Target, a cysteine methyltransferase from Gammaproteobacteria: MSEQHARVHAALRRIPAGRVVSYGQLAAQAGIPRGARVAVAALRSAPDDAELPWHRVLRADGRIGFPPDHPLHGEQRLRLQNEGVVVVDGRVSMSRYRADDRPANSLLLPAVDDP

Starting nanobody: QVQLVESGGGLVQPGGSLRLSCAASGFTFSKFNMYWVRQPPGKGLEWVSGINGDSSITIYADSVEGRFTIIRDNDKKMVYLQMTSLKTEDTAVYYCAKGVTSISSLGRMYEGQGTQVTVSS

Co-folded model of the target and the binder:
């Protein structure tokens, strides 16, 4: 397992339940700018017993990365819905559910709907 | 060793009903989402329905919503698919499937023999 993959796994474990990231955002949070393909590879390389929250990672437009007829499409959809994330036609609102990448306890502007 | 054994298939006329069963063993059943998938003749596998561990959420493919009901019994380690208003396009081998914890375990998400459902007049 490469050091880049280990950083991706660590960043992924920090994404809280009910929040999502894109592959590119995950890679950036792992210190790998423009590294979406590295993030994909890191997820595929994870040991089965790692219990990574891979379901919280989506395409940039919020679509589940598996085709609708793929068995893992249902698995990701159901895991997201179990965490209160709304999935419509295989898509999640990234403006509503994207994880905040700021340090804990940072003061933020008041939350607003998707601008 | 994970085992999934499907049963209850058969030959039915269009408009008929059928209940499929899946007996599960070899894992902590209530921990995992469970699914039905099917393989129509000459086609690839397609997802049919899913249910989470405590039955609080069920999901269905558009083609079966309103006609099929997925049910699980965690005490008996069973999954069921109640099918009604069956159509000829529902003809397929139906497989029970166990959810996975990692995408790296993609080889075999499910390991039943399947049960044949044939809908014809």
């Amino acid at each position: 397992m490469s050091e880049q993959h280990a950083r991706v796994h660590a960043a992924l474990r920090r994404i809280p339940a009910g929040r999502v990231v894109s592959y590119g955002q995950l890679a950036a949070q792992a210190g790998i700018p423009r590294g979406a393909r590295v993030a994909v590879a890191a997820l595929r390389s994870a040991p089965d017993d790692a219990e990574l929250p891979w379901h919280r990672v989506l395409r940039a437009d919020g679509r589940i990365g598996f085709p609708p007829d793929h068995p893992l499409h249902g698995e990701q959809r159901l895991r997201l819905q179990n965490e209160g994330v709304v999935v419509v036609d295989g898509r999640v609102s990234m403006s509503r559910y994207r994880a905040d990448d700021r340090p804990a306890n940072s003061l933020l502007l008041p939350a607003v709907d998707d601008p | 060793q994970v085992q999934l054994v499907e049963s209850g298939g058969g030959l039915v006329q269009p408009g008929g009903s059928l209940r499929l069963s899946c007996a599960a063993s070899g894992f902590t059943f209530s921990k995992f989402n469970m699914y039905w998938v099917r393989q129509p003749p000459g086609k690839g596998l397609e997802w049919v329905s899913g249910i989470n561990g405590d039955s609080s959420i069920t999901i269905y493919a558009d083609s079966v919503e309103g006609r099929f009901t997925i049910i699980r019994d965690n005490d008996k380690k069973m999954v069921y698919l109640q099918m009604t208003s069956l159509k000829t396009e529902d003809t397929a081998v139906y497989y029970c499937a166990k959810g996975v914890t990692s995408i790296s375990s993609l080889g075999r998400m499910y390991e039943g023999q399947g049960t044949q459902v044939t809908v014809s007049s």

Residues were numbered sequentially along each chain, not by an antibody scheme. The target site had two main parts: Leu43 to Trp54, including acidic Asp48 and Glu51, and Phe66 to Asn82, where a loop led into a helix bearing Gly74, Glu75 and Leu78. All structures and binding outcomes were computed, not measured.

## Round 1: Ile57Lys

Ile57Lys was predicted to bind worse than the starting nanobody, which remained the parent sequence. Binder Ile57 had rested against target Leu78, Gln81 and Asn82. Lysine may have been a poor partner for the leucine, but the variant could not be placed reliably, leaving its contacts unknown.

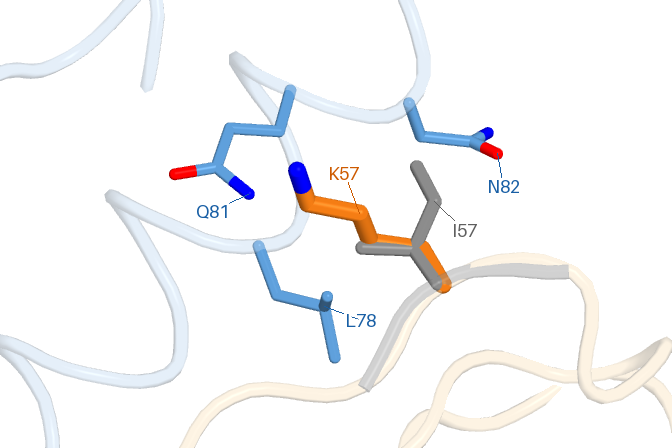
Ile57Lys overlaid on the earlier pose, with the old side chain gray, the new one orange, and target Leu78, Gln81 and Asn82 blue. Throughout, dashed lines are the polar contacts of just the one model drawn; the text counts only contacts that most of the models share.

## Round 2: Tyr35Met

With Tyr35Met, the nanobody was predicted to bind far better, and this became the parent sequence. Binder Tyr35 had contacted target Gly74, Glu75 and Leu78, hydrogen bonding to the side chain and backbone of Glu75. Methionine kept only the packing against Gly74 and Glu75, but binder Asn33 now hydrogen bonded to Glu75, and binder Val37 reached target Pro71.

The slimmer, flexible side chain probably let its neighbors settle against the helix. That apparently outweighed the loss of hydrogen bonds from binder Ser104 and Ser105 to target Asp48, and of binder Tyr110's packing against Pro71.

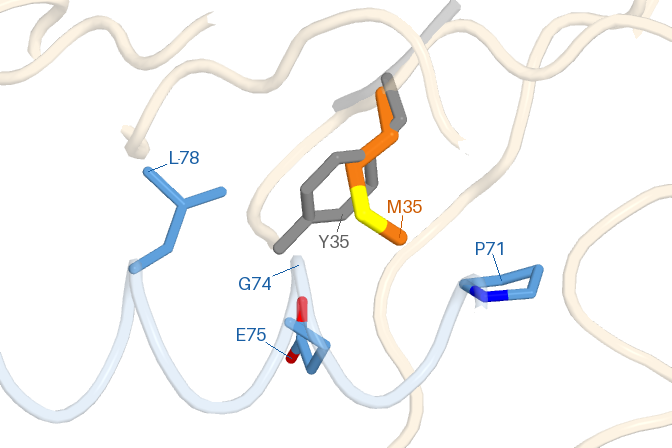
Tyr35Met beside target Pro71, Gly74, Glu75 and Leu78.

## Round 3: Thr101Glu

Thr101Glu left predicted binding about the same and was not kept. Binder Thr101's hydrogen bonds to target Asp48 and Trp54 disappeared, and the glutamate lay near the like charge of target Glu51. A regained bond from binder Ser104 to Asp48 may have compensated.

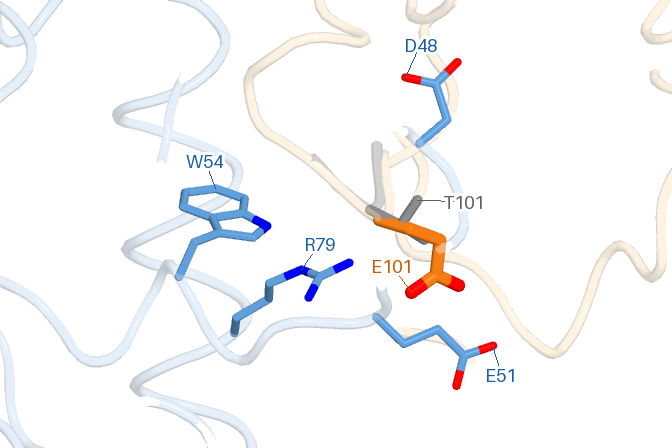
Thr101Glu with target Asp48, Glu51, Trp54 and Arg79.

## Round 4: Leu106Val

The Leu106Val variant was predicted to bind better and became the parent sequence. Binder Leu106 had lain against target His70 and Leu72, whereas valine met only Leu72. The shorter hydrophobic side chain may have fitted more easily, though the contacts alone did not explain the gain.

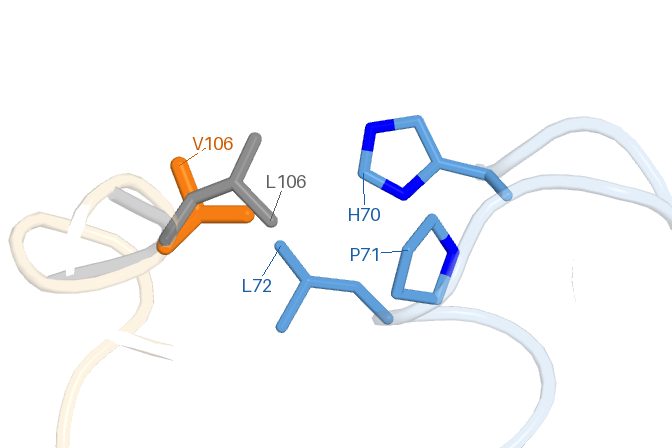
Leu106Val near target His70, Pro71 and Leu72.

## Round 5: Tyr110Asp

Predicted binding worsened with Tyr110Asp, which was dropped. Binder Tyr110 had only grazed target Pro71, and aspartate found no lasting partner. Binder Trp47 and Met109 lost contact with target Asp69 and Leu72, respectively, while binder Ser102 and Ser104 gained bonds to target Asp48. Added negative charge may have been unfavorable near this acidic site.

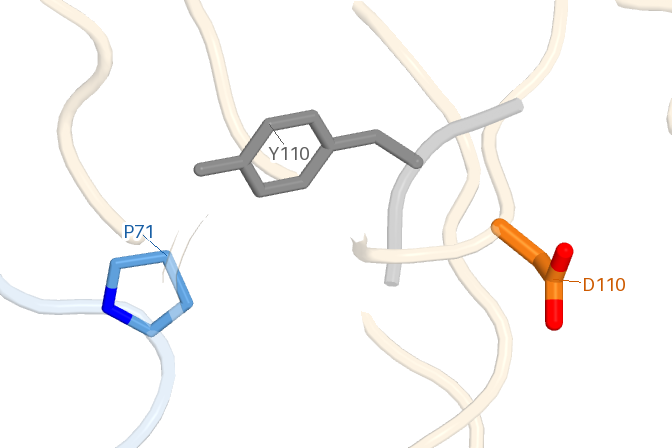
Tyr110Asp and target Pro71.

## Round 6: Met35Tyr

The reversion Met35Tyr was predicted to bind far worse, so methionine stayed. Tyrosine recovered its hydrogen bonds to target Glu75, but binder Asn33 lost its hold on that residue and binder Val37 left target Pro71. This mirror of round 2 suggested that the ring cost its neighbors more than its own bonds were worth.

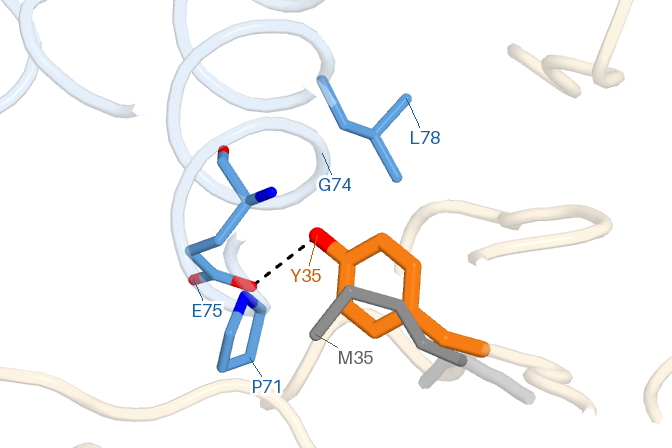
Met35Tyr beside target Pro71, Gly74, Glu75 and Leu78.

## Round 7: Gly99Ser

Gly99Ser was predicted to bind worse and was set aside. Both residues made only marginal contact with target Glu75, although binder Trp47 lost its packing against target Asp69. The local contacts offered no explanation; glycine may have allowed a loop shape that serine disfavored.

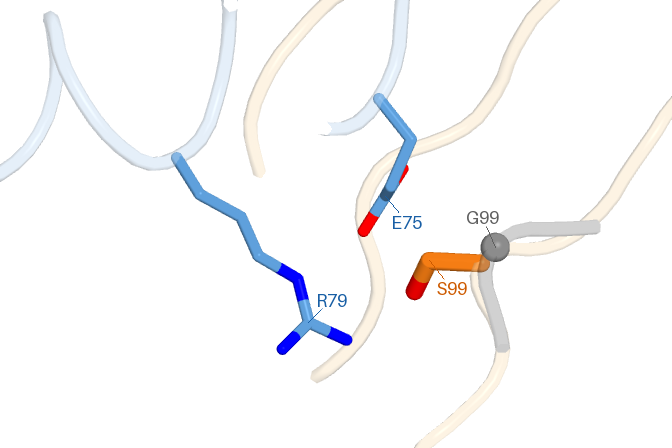
Gly99Ser near target Glu75 and Arg79.

## Round 8: Ile57Leu

Ile57Leu made little difference to predicted binding, and the parent sequence stood. Leucine still lay against target Leu78 and Gln81, though no longer Asn82. Preserving hydrophobic contact with Leu78 was plausibly enough.

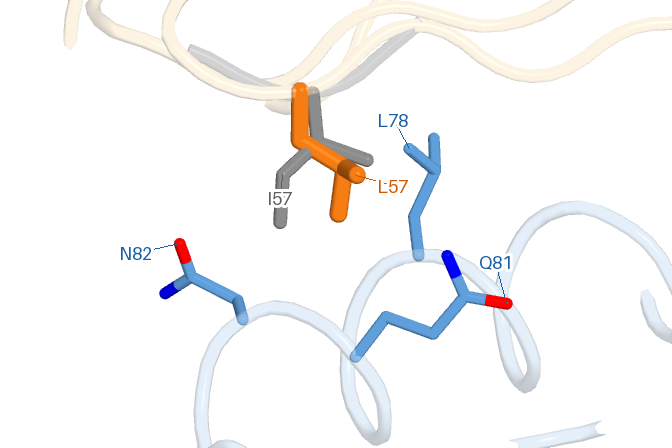
Ile57Leu with target Leu78, Gln81 and Asn82.

## Round 9: Ile51Trp/Thr101Arg/Ser102Met

Together, Ile51Trp/Thr101Arg/Ser102Met gave worse predicted binding and were discarded. Binder Trp51, like isoleucine, only brushed target Leu78. Binder Arg101 leaned on target Asp48 instead of hydrogen bonding to it, while its backbone bonded to target Trp54 and Arg79. Binder Met102 traded serine's bond to the target Ala46 backbone for broad packing between Pro47 and Trp54.

Along the helix, binder Val37, Asn52 and Ile57 lost contacts with target Pro71, Asn82 and Leu78, respectively, although binder Ser55 picked up Asn82. The added bulk may have shifted the nanobody, but no single substitution could be blamed.

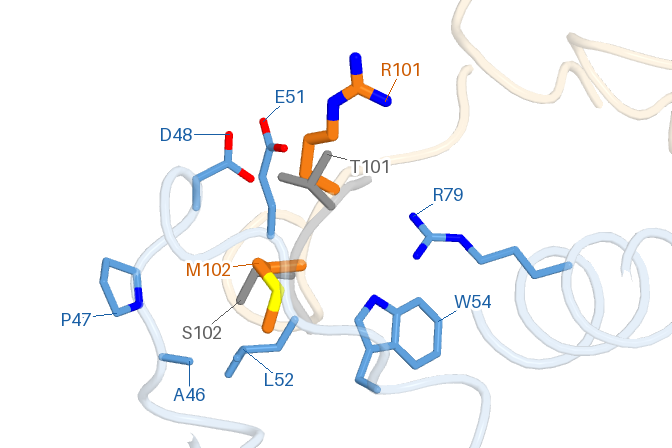
Ser102Met and Thr101Arg among target Ala46, Pro47, Asp48, Glu51, Leu52, Trp54 and Arg79.

## Round 10: Ile57Gln

The nanobody carrying Ile57Gln was predicted to bind worse, so isoleucine stayed. Glutamine hydrogen bonded to target Gln81 but gave up Leu78 and Asn82. Since leucine had lost Asn82 without penalty, the missing Leu78 contact was the likelier cause.

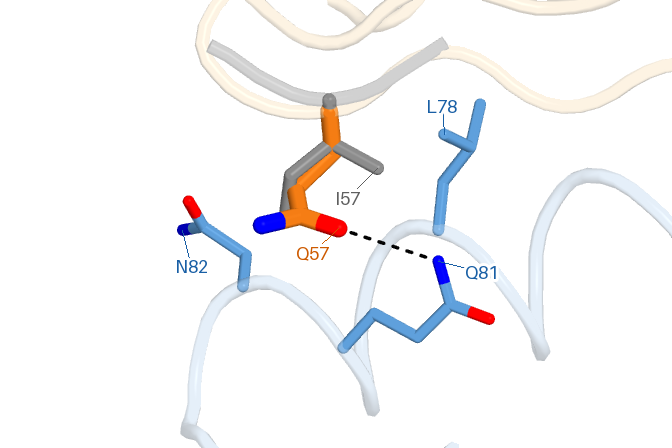
Ile57Gln beside target Leu78, Gln81 and Asn82.

## Round 11: Ser56Thr

Predicted binding was essentially unchanged by Ser56Thr, which was not carried forward. Neither residue engaged the target consistently, and a new bond from binder Ser104 to target Asp48 brought no evident benefit.

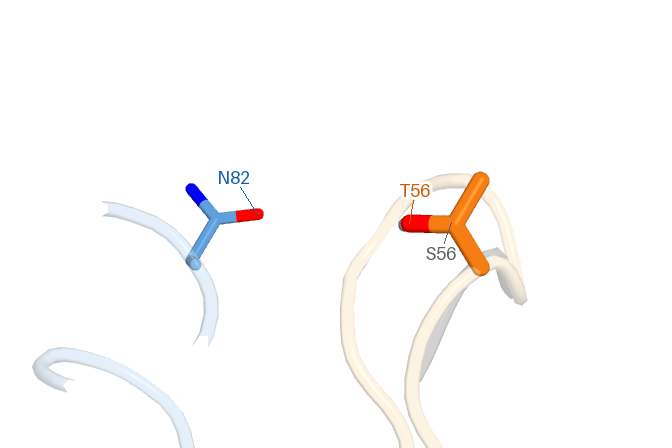
Ser56Thr and target Asn82.

## Round 12: Arg108His

Arg108His was predicted to bind about as well as the parent sequence, which was retained. Binder Arg108 had formed a salt bridge with target Asp48, while histidine had no stable partner. The bridge therefore seemed to contribute little.

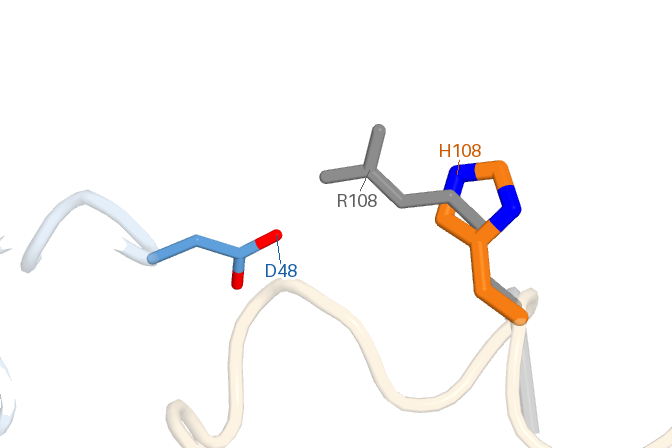
Arg108His and target Asp48.

## Round 13: Asn52Met/Thr101Tyr/Arg108Lys

Asn52Met/Thr101Tyr/Arg108Lys was predicted to bind worse and was dropped. Binder Met52 replaced a hydrogen bond to target Asn82 with packing against Leu78 and Asn82. Binder Tyr101 lay against target Asp48, Glu51 and Arg79, binder Lys108 lacked the salt bridge to Asp48, and binder Val37 lost target Pro71. The missing Asn82 bond may have mattered, but it was not tested alone.

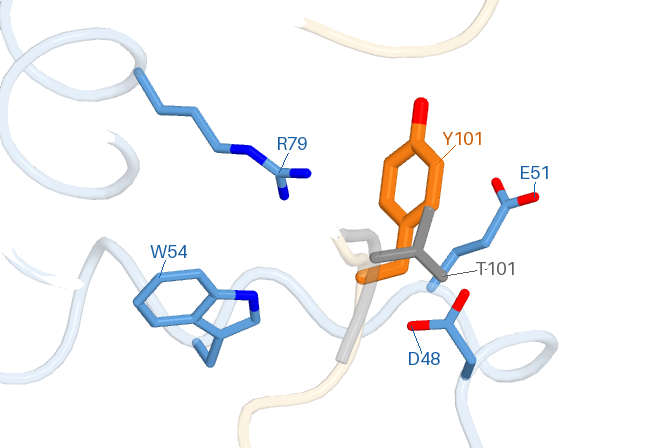
Thr101Tyr with target Asp48, Glu51, Trp54 and Arg79.

## Round 14: Thr101Phe

With Thr101Phe, predicted binding held level, and the parent sequence stayed. Phenylalanine lost threonine's backbone bond to target Trp54, but bonded through its backbone to target Asp48 and contacted Asp48, Glu51 and Arg79. Binder Lys31 also gained a salt bridge to Glu51. Gains and losses apparently cancelled.

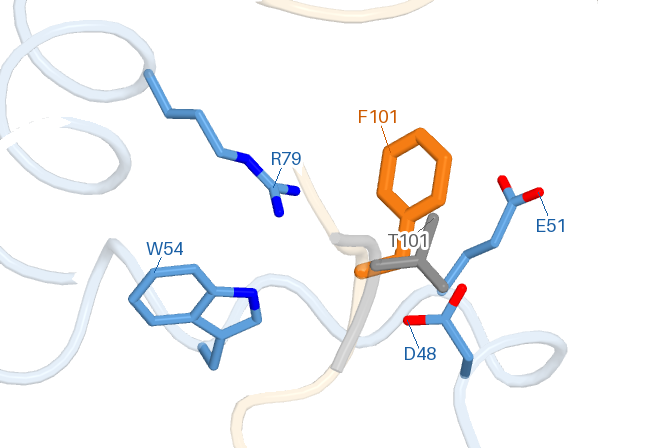
Thr101Phe among target Asp48, Glu51, Trp54 and Arg79.

## Round 15: Asn33Tyr/Gly50Leu/Ser104Glu

Far worse binding was predicted for Asn33Tyr/Gly50Leu/Ser104Glu, which was rejected. In the parent sequence, binder Asn33 had bonded to target Glu75, binder Gly50 had skimmed target Leu78, and binder Ser104 had bonded to the target Ala46 backbone. The variant yielded no trustworthy binding arrangement. Crowding at the helix and repulsion near target Asp48 were both possible, but could not be separated.

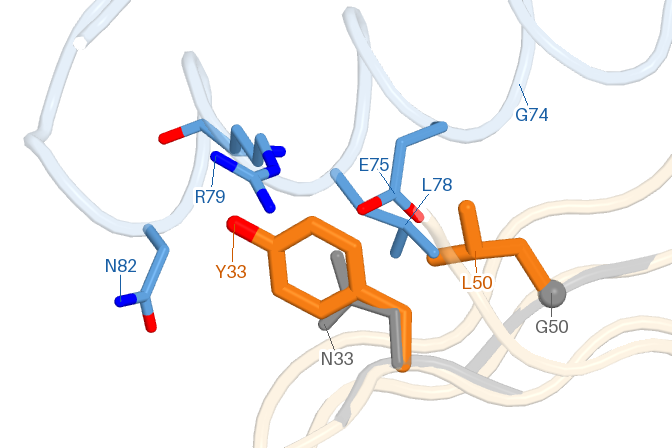
Asn33Tyr and Gly50Leu overlaid on the earlier pose, with target Gly74, Glu75, Leu78, Arg79 and Asn82.

## Round 16: Phe32Tyr/Thr101Asn/Tyr110Met

Phe32Tyr/Thr101Asn/Tyr110Met was predicted to bind better and became the parent sequence. Binder Tyr32 and Met110 made no persistent target contact. Binder Asn101 lost threonine's bond to target Trp54, but hydrogen bonded to target Asp48 and Arg79 and rested against Glu51. The binder Val100 backbone gained a bond to target Glu75, while binder Arg108 lost its salt bridge.

An amide can both donate and accept hydrogen bonds, which may have suited these oppositely charged partners. However, no variant isolated Thr101Asn, so the gain belonged to the set.

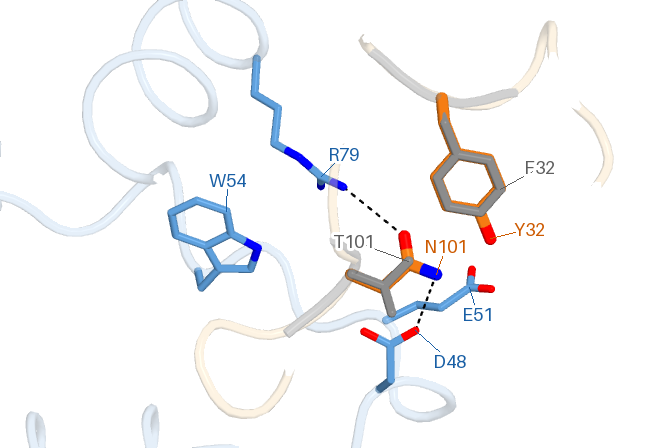
Thr101Asn and Phe32Tyr with target Asp48, Glu51, Trp54 and Arg79.

## The resulting design

The best design came from round 16. It carried Phe32Tyr/Tyr35Met/Thr101Asn/Leu106Val/Tyr110Met and was predicted to bind far better than the start, with a confidently modelled interface.

Final sequence: QVQLVESGGGLVQPGGSLRLSCAASGFTFSKYNMMWVRQPPGKGLEWVSGINGDSSITIYADSVEGRFTIIRDNDKKMVYLQMTSLKTEDTAVYYCAKGVNSISSVGRMMEGQGTQVTVSS

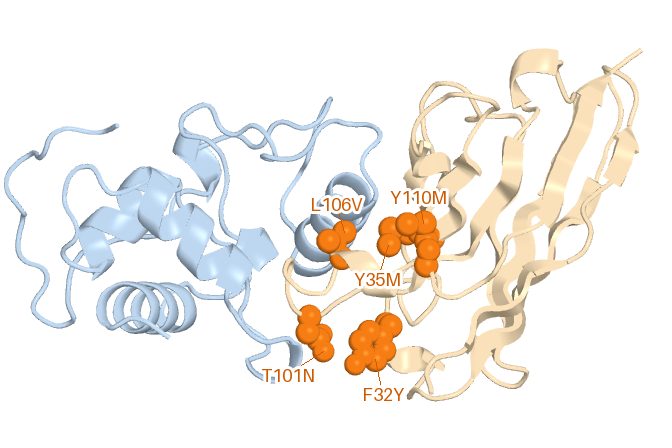
The whole final complex, with the target pale blue, the binder pale orange, and side chains that differ from the start as orange spheres.

Against the target helix, the predictions favored close fit: methionine rather than tyrosine at binder position 35, with Asn33 bonding to target Glu75 and Val37 meeting target Pro71. They favored isoleucine or leucine at binder position 57, covering target Leu78 alongside binder Ile59. Binder Trp47 and Asn52 held the ends of this patch, at target Asp69 and Asn82.

In the binder's long loop, the predictions favored glycine at 99 and valine over leucine at 106. Position 101 tolerated varied side chains, with asparagine in the best combination. Binder serines 102, 104 and 105 bonded to target Ala46 or Asp48, and binder Ile103, never varied, sat among target Leu43, Trp54, Phe66 and Leu72. Binder positions 56 and 108 seemed to matter little.

The predictions disfavored tyrosine at binder position 35, lysine or glutamine at 57, serine at 99, aspartate at 110, and the combinations that enlarged several interface residues at once.